The target is structural protein P5 from Gammaproteobacteria, or possibly one domain of it.

Target sequence: MLHKAKQYTNLPRGIRNNNPLNIRENAGTDYQWEGERIKDDDPEFEEFTNPVYGIRAGARVLASYRRRGVVTLGDIIATWAPPTENDTESYINGVAQATGLQPYNTVEPNHYPALIAAMIRHENGIQPYSMELIRTGVALA

Starting nanobody, numbered sequentially along the chain: QLQLVESGGGLVQAGGSMRLSCAASRNIDKYFMGWHRQAPGKQRELVAKILGSYTKYADSVKGRFTISRDNTKNTVYLQMNSLKVEDTAVYYCAADFRQGPEEYWGQGTQVTVSS

Structure prediction before any mutation:
Amino acid sequence: MLHKAKQYTNLPRGIRNNNPLNIRENAGTDYQWEGERIKDDDPEFEEFTNPVYGIRAGARVLASYRRRGVVTLGDIIATWAPPTENDTESYINGVAQATGLQPYNTVEPNHYPALIAAMIRHENGIQPYSMELIRTGVALA
Amino acid sequence: QLQLVESGGGLVQAGGSMRLSCAASRNIDKYFMGWHRQAPGKQRELVAKILGSYTKYADSVKGRFTISRDNTKNTVYLQMNSLKVEDTAVYYCAADFRQGPEEYWGQGTQVTVSS
């Protein structure tokens, strides 16, 4: 970030929302994320007060996937970003390269920090967070 | 709340076919829709799931079962062919919110395959 005001207005939506994994609002639920902003300036995507809470939310969705049997890298990404709306193959390949996992490998919880970092880069075009922040968000999940 | 209503279960002879339906009370575009089953004394297992054109099947049903959806009716189907006695179970429709913790289940429909 080279200039505070201009940098914020040019940042990707997920980075501006402190929601770097682009967790969507679900109008049909009363579920409330820890660290969610009170004001809703983005009706489509969640907004957090701090990126650590956005990362935590992403880690909790990954944990939920695991409980639902979505455990391989390929299946996780295809669930997160299905082919009907995304270039899922490109996403899977990019995350596989960044994590060193194959699409058929089971993702264990200790893989989540590296996986989340790779997903953030894909979702936003940049990964601006320290791994310490990412590990902190994952640990809070 | 998203409500799911299954229909189409019943008694069928081995080798036969049956189609299950799951009607959702609202738009399901952001949900993975799926079928799970639970045989007596066994754990519930995934049978098939669908989001858009993406599908996944349990190995035990590949080539025999087909999951599909009708977007205009918010309805998901499970076409079950070449049924076996081992397919006997209560079949549950499920909806899993794509990027969140929300999940919803129907009440289940009994499928009984007689030899």
């Amino acid at each position: 970030m080279l200039h505070k005001a201009k940098q914020y207005t040019n940042l990707p939506r997920g980075i501006r929302n402190n929601n770097p994994l682009n967790i969507r609002e679900n109008a049909g639920t009363d579920y409330q994320w820890e660290g969610e902003r009170i004001k809703d300036d983005d009706p489509e995507f969640e907004e957090f007060t701090n990126p650590v809470y956005g990362i935590r939310a992403g880690a909790r969705v990954l944990a939920s996937y695991r409980r639902r049997g979505v455990v391989t890298l390929g299946d996780i990404i295809a669930t997160w970003a299905p082919p009907t709306e995304n270039d899922t193959e490109s996403y899977i390949n990019g995350v596989a390269q960044a994590t060193g996992l194959q699409p058929y490998n089971t993702v264990e919880p200790n893989h989540y920090p590296a996986l989340i970092a790779a997903m953030i880069r894909h979702e936003n075009g940049i990964q601006p967070y320290s791994m310490e922040l990412i590990r902190t968000g994952v640990a809070l999940a | 709340q998203l409500q799911l209503v299954e229909s189409g279960g019943g008694l069928v002879q081995a080798g036969g076919s049956m189609r299950l339906s799951c009607a959702a009370s609202r738009n399901i575009d952001k949900y993975f829709m799926g079928w799970h089953r639970q045989a007596p004394g066994k754990q519930r297992e995934l049978v098939a799931k669908i989001l858009g054109s993406y599908t996944k099947y349990a190995d035990s049903v590949k080539g025999r079962f087909t999951i599909s959806r009708d977007n205009t009716k918010n309805t998901v189907y499970l076409q079950m062919n070449s049924l076996k006695v081992e397919d006997t179970a209560v079949y549950y429709c499920a909806a899993d919110f794509r990027q969140g913790p929300e999940e919803y289940w129907g009440q289940g429909t009994q499928v009984t395959v007689s030899s």

Every structure and change in binding described here is a computational prediction, not an experimental observation.

## Mutant 1: F32R, S53R and F97Y

The swaps F32R, S53R and F97Y alter one residue in each CDR. The binder's F32 rests on target T79, S53 grazes target T84, and F97 lies against target R24, E25 and N26. The mutant scores below the starting design, which remains the template, the best design so far. The model cannot place it reliably on the target, so no single swap can be blamed.

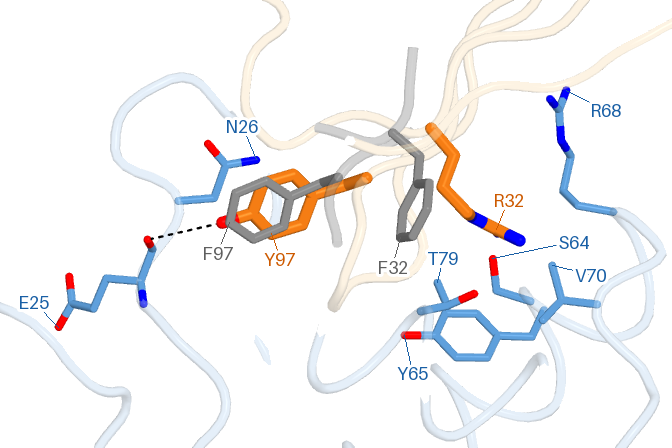
F97Y and F32R near target E25, N26 and T79, with old side chains gray, new ones orange and target residues blue. In every panel, a dashed line is a polar contact in that particular model; some don't hold up in repeat predictions, and the text doesn't count them.

## Mutant 2: P101N

P101N replaces a CDR3 proline that sits against target Y31 and W33. By the model, binding is about as likely as before, and proline stays. Asparagine touches the same aromatic residues, suggesting that these contacts do not require the proline ring.

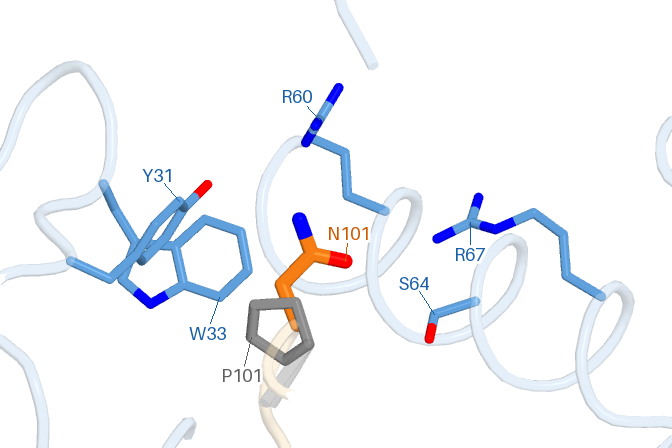
P101N beside target Y31, W33, R60 and S64.

## Mutant 3: K49Y, Q99Y and P101W

K49Y, Q99Y and P101W all introduce large aromatics. In CDR2, K49 only brushes target V70 and T79. In CDR3, Q99 contacts target R24 and W80 and hydrogen-bonds to the latter's backbone, while P101 meets target Y31 and W33. The combination is predicted to destabilize the complex and is dropped. Crowding is a possible cause, but there is no dependable binding geometry to check it against.

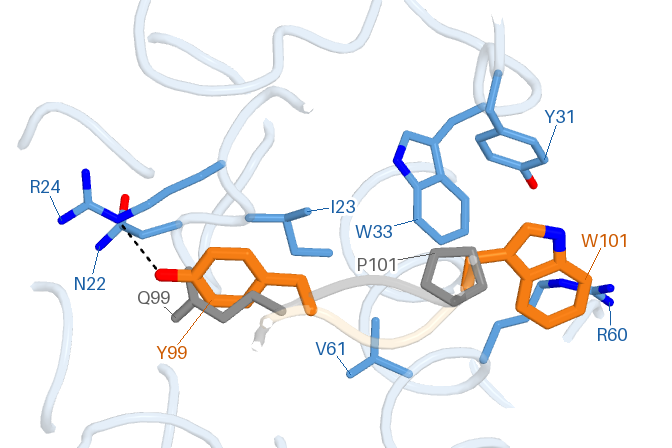
Q99Y and P101W with target I23, R24, Y31 and W33.

## Mutant 4: R98I

R98I removes a CDR3 arginine that forms a salt bridge with target E85, leans on target P82 and hydrogen-bonds to the backbone of target W80. It also lies near the target's positively charged R24. The mutant scores level with the template, which keeps arginine. Isoleucine retains only a hydrogen bond from its own backbone to target Y65, so relief of charge repulsion may offset the lost contacts.

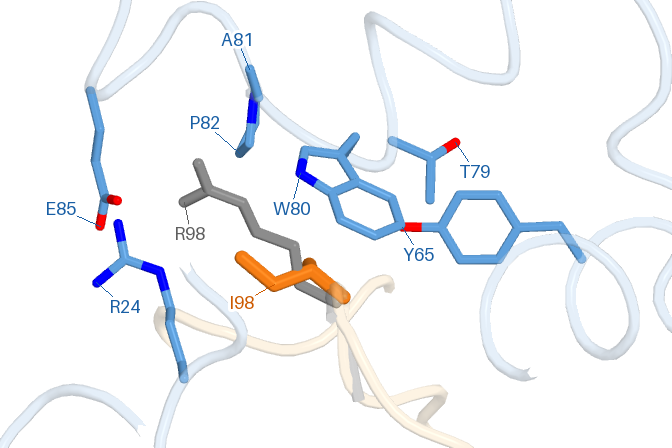
R98I among target R24, Y65, W80, P82 and E85.

## Mutant 5: G52N

G52N adds a side chain to a CDR2 glycine in marginal contact with target T84. Predicted stability is essentially unchanged, and the swap is set aside. Asparagine finds no lasting partner. Hydrogen bonds from binder R98 to target W80 and from binder G100 to target R68 disappear, apparently at little cost.

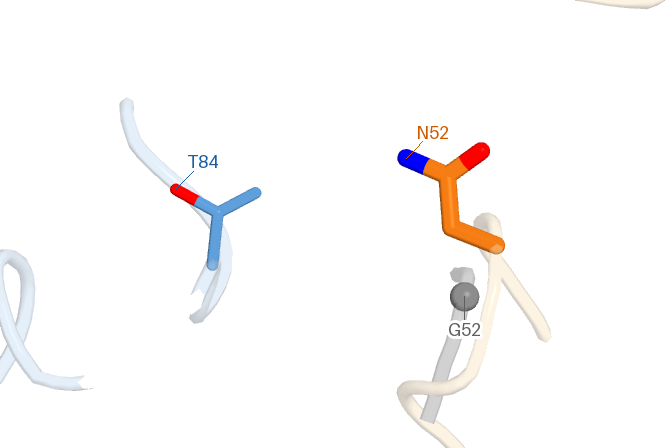
G52N next to target T84.

## Mutant 6: Q99H

Q99H changes the CDR3 glutamine that touches target R24 and W80 and bonds to the W80 backbone. This mutant is more likely to bind, by the model, and becomes the template. Histidine preserves those contacts, reaches target I23 and adds a hydrogen bond to the backbone of target R24. Its compact ring, which can both donate and accept hydrogen bonds, probably suits a site lined with backbone polar groups.

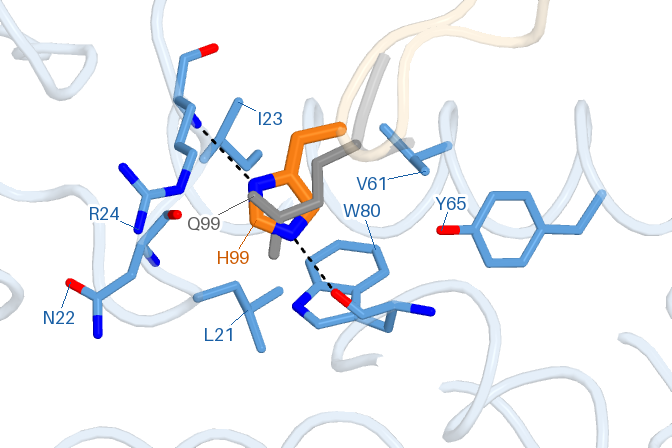
Q99H with target I23, R24, Y65 and W80.

## Mutant 7: D96H

In CDR3, D96H replaces an aspartate that lies against target R68 and forms a salt bridge with it. The mutant scores above the template, and the swap is carried forward. Histidine still rests on that arginine, without the salt bridge. The contacts alone do not explain the gain, though a ring may stack well on arginine and cost less to bury than a carboxylate.

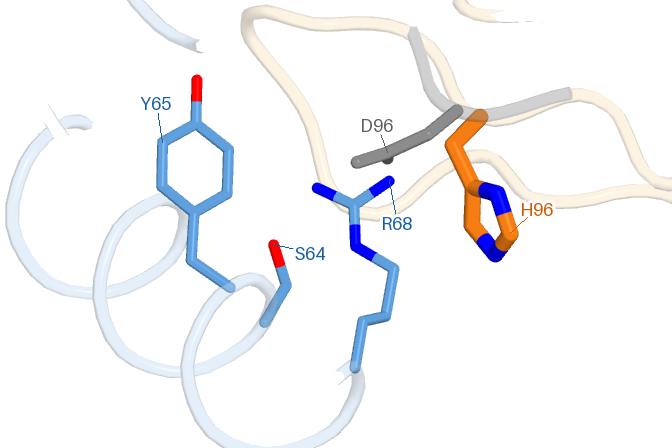
D96H near target S64, Y65 and R68.

## Mutant 8: F97W

F97W enlarges a CDR3 ring that, in this template, touches target R24 and N26. The model finds binding neither more nor less likely, so phenylalanine stays. Tryptophan also reaches target E25, but the smaller ring seems to cover this loop well enough.

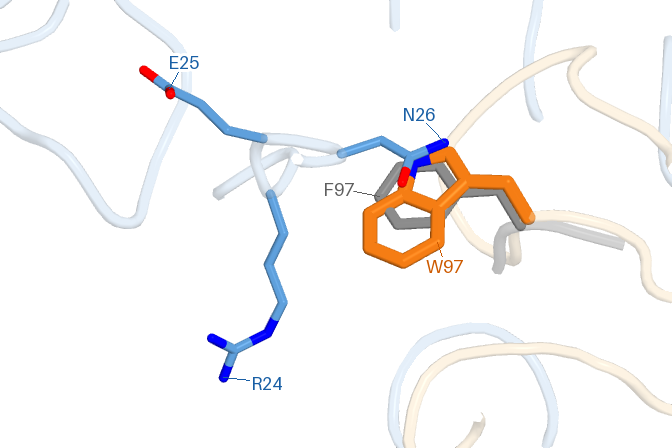
F97W along target R24, E25 and N26.

## Mutant 9: P101V

P101V puts a branched hydrophobic residue in place of the proline facing target Y31 and W33. The swap is predicted to stabilize the complex and joins the template. Valine holds both aromatic contacts and adds R60 and S64 on a target helix, while binder F97 picks up target E25. It likely fills the space between loop and helix better than proline or the polar asparagine.

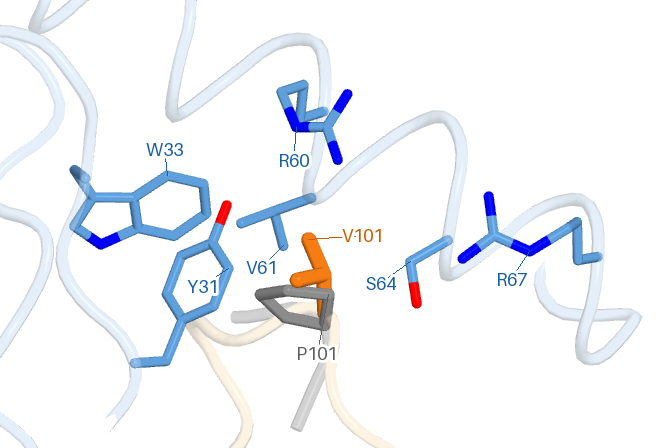
P101V amid target Y31, W33, R60 and S64.

## Mutant 10: E102S

E102S shortens a CDR3 glutamate that hydrogen-bonds to target T29 and leans on target Y31. Mutant and template score about the same, and glutamate is retained. Serine loses the hydrogen bond and only skims target Y31, which suggests that the longer side chain adds little overall.

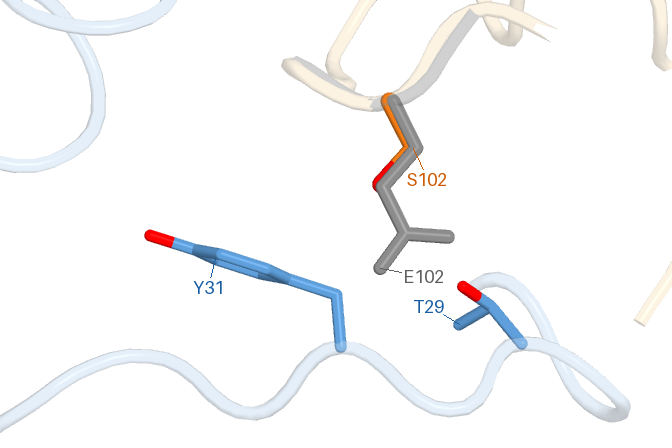
E102S beside target T29 and Y31.

## Mutant 11: V101Y

V101Y places a large aromatic where the binder's valine touches target Y31, W33, R60 and S64. By the model, the mutant is less likely to bind, so valine remains. Tyrosine keeps the helix contacts and hydrogen-bonds to target R60, but loses target Y31 and W33. It is probably too long to settle against both sides of the site.

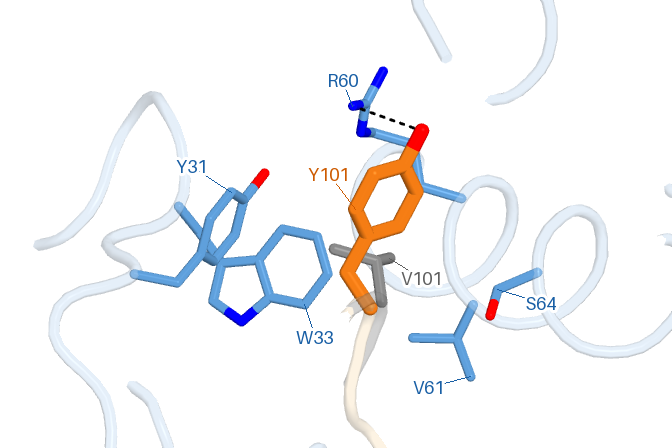
V101Y with target Y31, W33, R60 and S64.

## Mutant 12: L51Y

L51Y replaces a CDR2 leucine resting on target P82. The mutant scores above the template and takes its place. Tyrosine keeps the proline contact, hydrogen-bonds to target E85 and bonds through its backbone to target T84. A ring tipped with a hydroxyl plausibly serves both the nonpolar and the acidic parts of this loop.

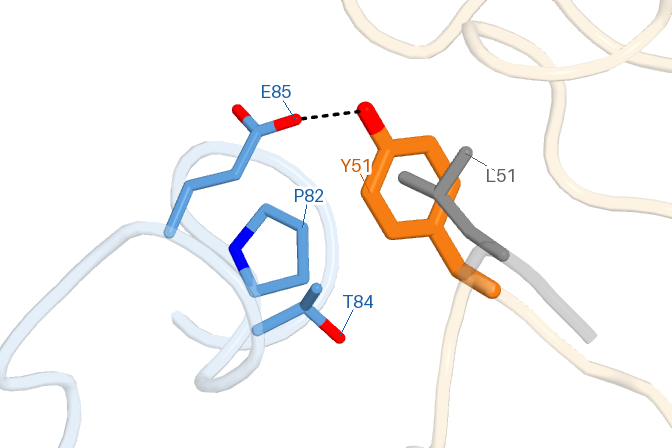
L51Y against target P82, T84 and E85.

## Mutant 13: R26K, K30T and Y51E

R26K and K30T in CDR1 accompany Y51E in CDR2. Binder R26 touches target G28 and bonds to its backbone, binder K30 has no persistent partner, and binder Y51 engages target P82, T84 and E85. Together the swaps are predicted to destabilize the complex greatly, and none is kept.

The new glutamate still meets target P82, but loses the tyrosine's hydrogen bonds and brings negative charge close to target E85. The new lysine hardly reaches target G28, and binder F32 loses contact with target P82. Repulsion between the glutamates is a likely contributor, although its effect is not isolated.

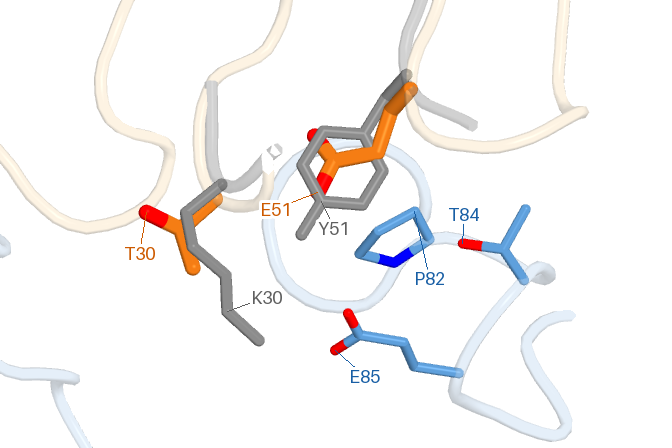
Y51E and K30T, shown with target P82, T84 and E85.

## Mutant 14: H99F

H99F substitutes a nonpolar ring for the histidine that contacts target I23, R24 and W80 and bonds to the backbones of the latter two. The result scores below the template, which keeps histidine. Phenylalanine touches only target R24. Binder R98 also loses its bond to target Y65 and its proximity to target R24, and binder E102 loses its bond to target T29. With glutamine also scoring below histidine, the site seems to favor a ring that can hydrogen-bond.

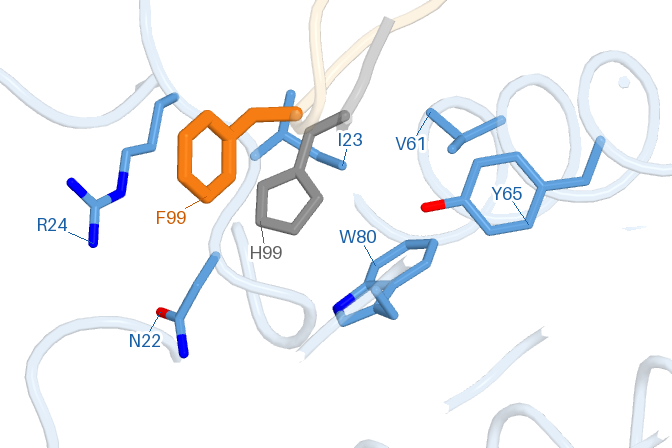
H99F near target I23, R24, Y65 and W80.

## Mutant 15: Y54R

Y54R exchanges the CDR2 tyrosine lying on target P83 for arginine. Binding becomes less likely in the model, and the swap is discarded. Arginine leaves the proline for a salt bridge with target D75 and contact with target A78. Elsewhere, binder K30 gains target R24, but binder Y51 loses target P82 and binder R26 loses its bond to target G28. The new charge pair may shift the binder at the expense of its packing on the prolines.

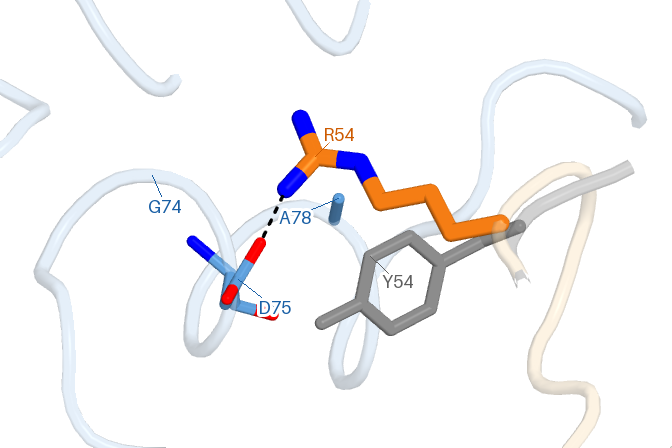
Y54R near target G74, D75 and A78, with the old binder superimposed on the new pose.

## Mutant 16: Y31D, M33V and E103D

Y31D and M33V in CDR1 come with E103D in CDR3. The binder's Y31 hydrogen-bonds to target N26, its M33 makes no consistent contact, and its E103 just reaches target R68. The set is predicted to stabilize the complex, and all three swaps enter the template.

Binder D103 forms salt bridges with target R67 and R68, and the backbone of binder G100, V101 and E102 gains hydrogen bonds to those arginines. Neither new CDR1 residue holds a contact, binder R26 leaves target G28, and binder E102 leaves target Y31. Closer pairing of CDR3 with the basic helix could explain the gain, but no swap can be credited alone.

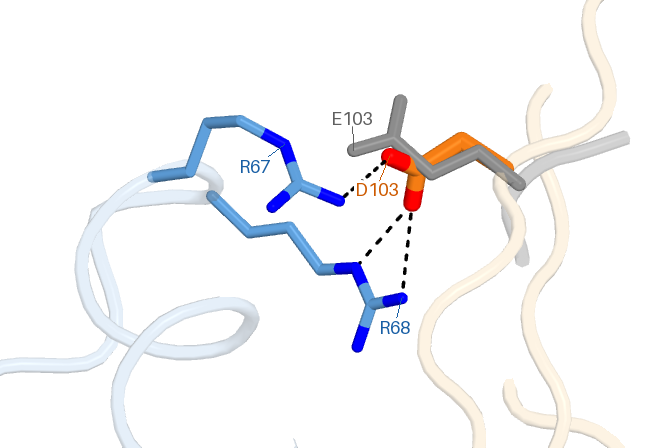
E103D facing target R67 and R68.

## Mutant 17: F32W

F32W enlarges the CDR1 ring that covers target T79 and P82. Predicted stability holds steady, and the template is unchanged. Tryptophan keeps both contacts and adds a hydrogen bond to the backbone of target T79, which may only repay the cost of displacing water there.

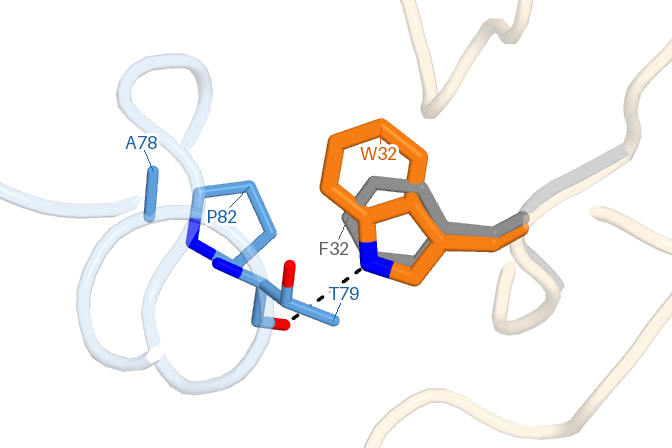
F32W beside target A78, T79 and P82.

## What the predictions favor

The best design is mutant 16, which carries Y31D, M33V, L51Y, D96H, Q99H, P101V and E103D. It scores far above the starting nanobody, and its interface is modelled with confidence.

Final sequence: QLQLVESGGGLVQAGGSMRLSCAASRNIDKDFVGWHRQAPGKQRELVAKIYGSYTKYADSVKGRFTISRDNTKNTVYLQMNSLKVEDTAVYYCAAHFRHGVEDYWGQGTQVTVSS

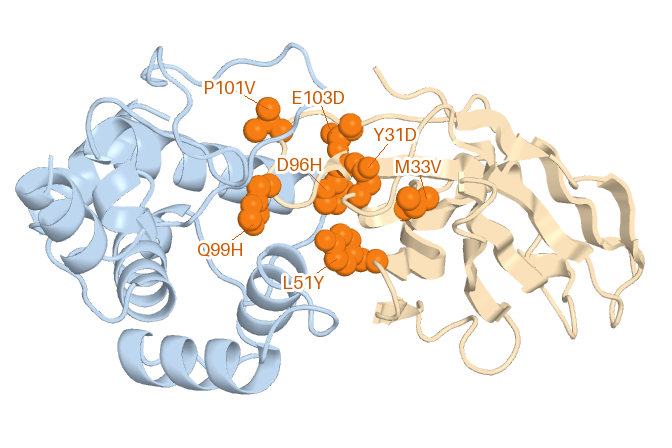
The whole final complex, with the target pale blue, the binder pale orange and side chains that differ from the start as orange spheres.

CDR3 carries most of the modelled interface. The predictions favor histidine at binder position 99, bonding to the backbones of target R24 and W80, and a compact hydrophobic valine at 101, between target Y31 and W33 and the adjacent helix. They prefer histidine to aspartate at 96, where it both touches and hydrogen-bonds to target R68 in the final design. Aspartate at 103 complements target R67 and R68, though its support comes from a combined mutant.

On the target's stretch from T79 to E85, the predictions favor aromatic binder residues: tyrosine at 51 and 54, and phenylalanine or tryptophan at 32. Binder K56 pairs with target D75 but is untested. Binder positions 52, 97, 98 and 102 each tolerate the single swap tried, without predicted gain.

The predictions argue against phenylalanine at 99, a bulky ring at 101 and arginine at 54. Less directly, they also disfavor an acid at 51, next to target E85. An added hydrogen bond or salt bridge does not compensate at 101 or 54 when the existing packing is lost, whereas the favored swaps at 51, 99 and 101 keep their contacts and build on them.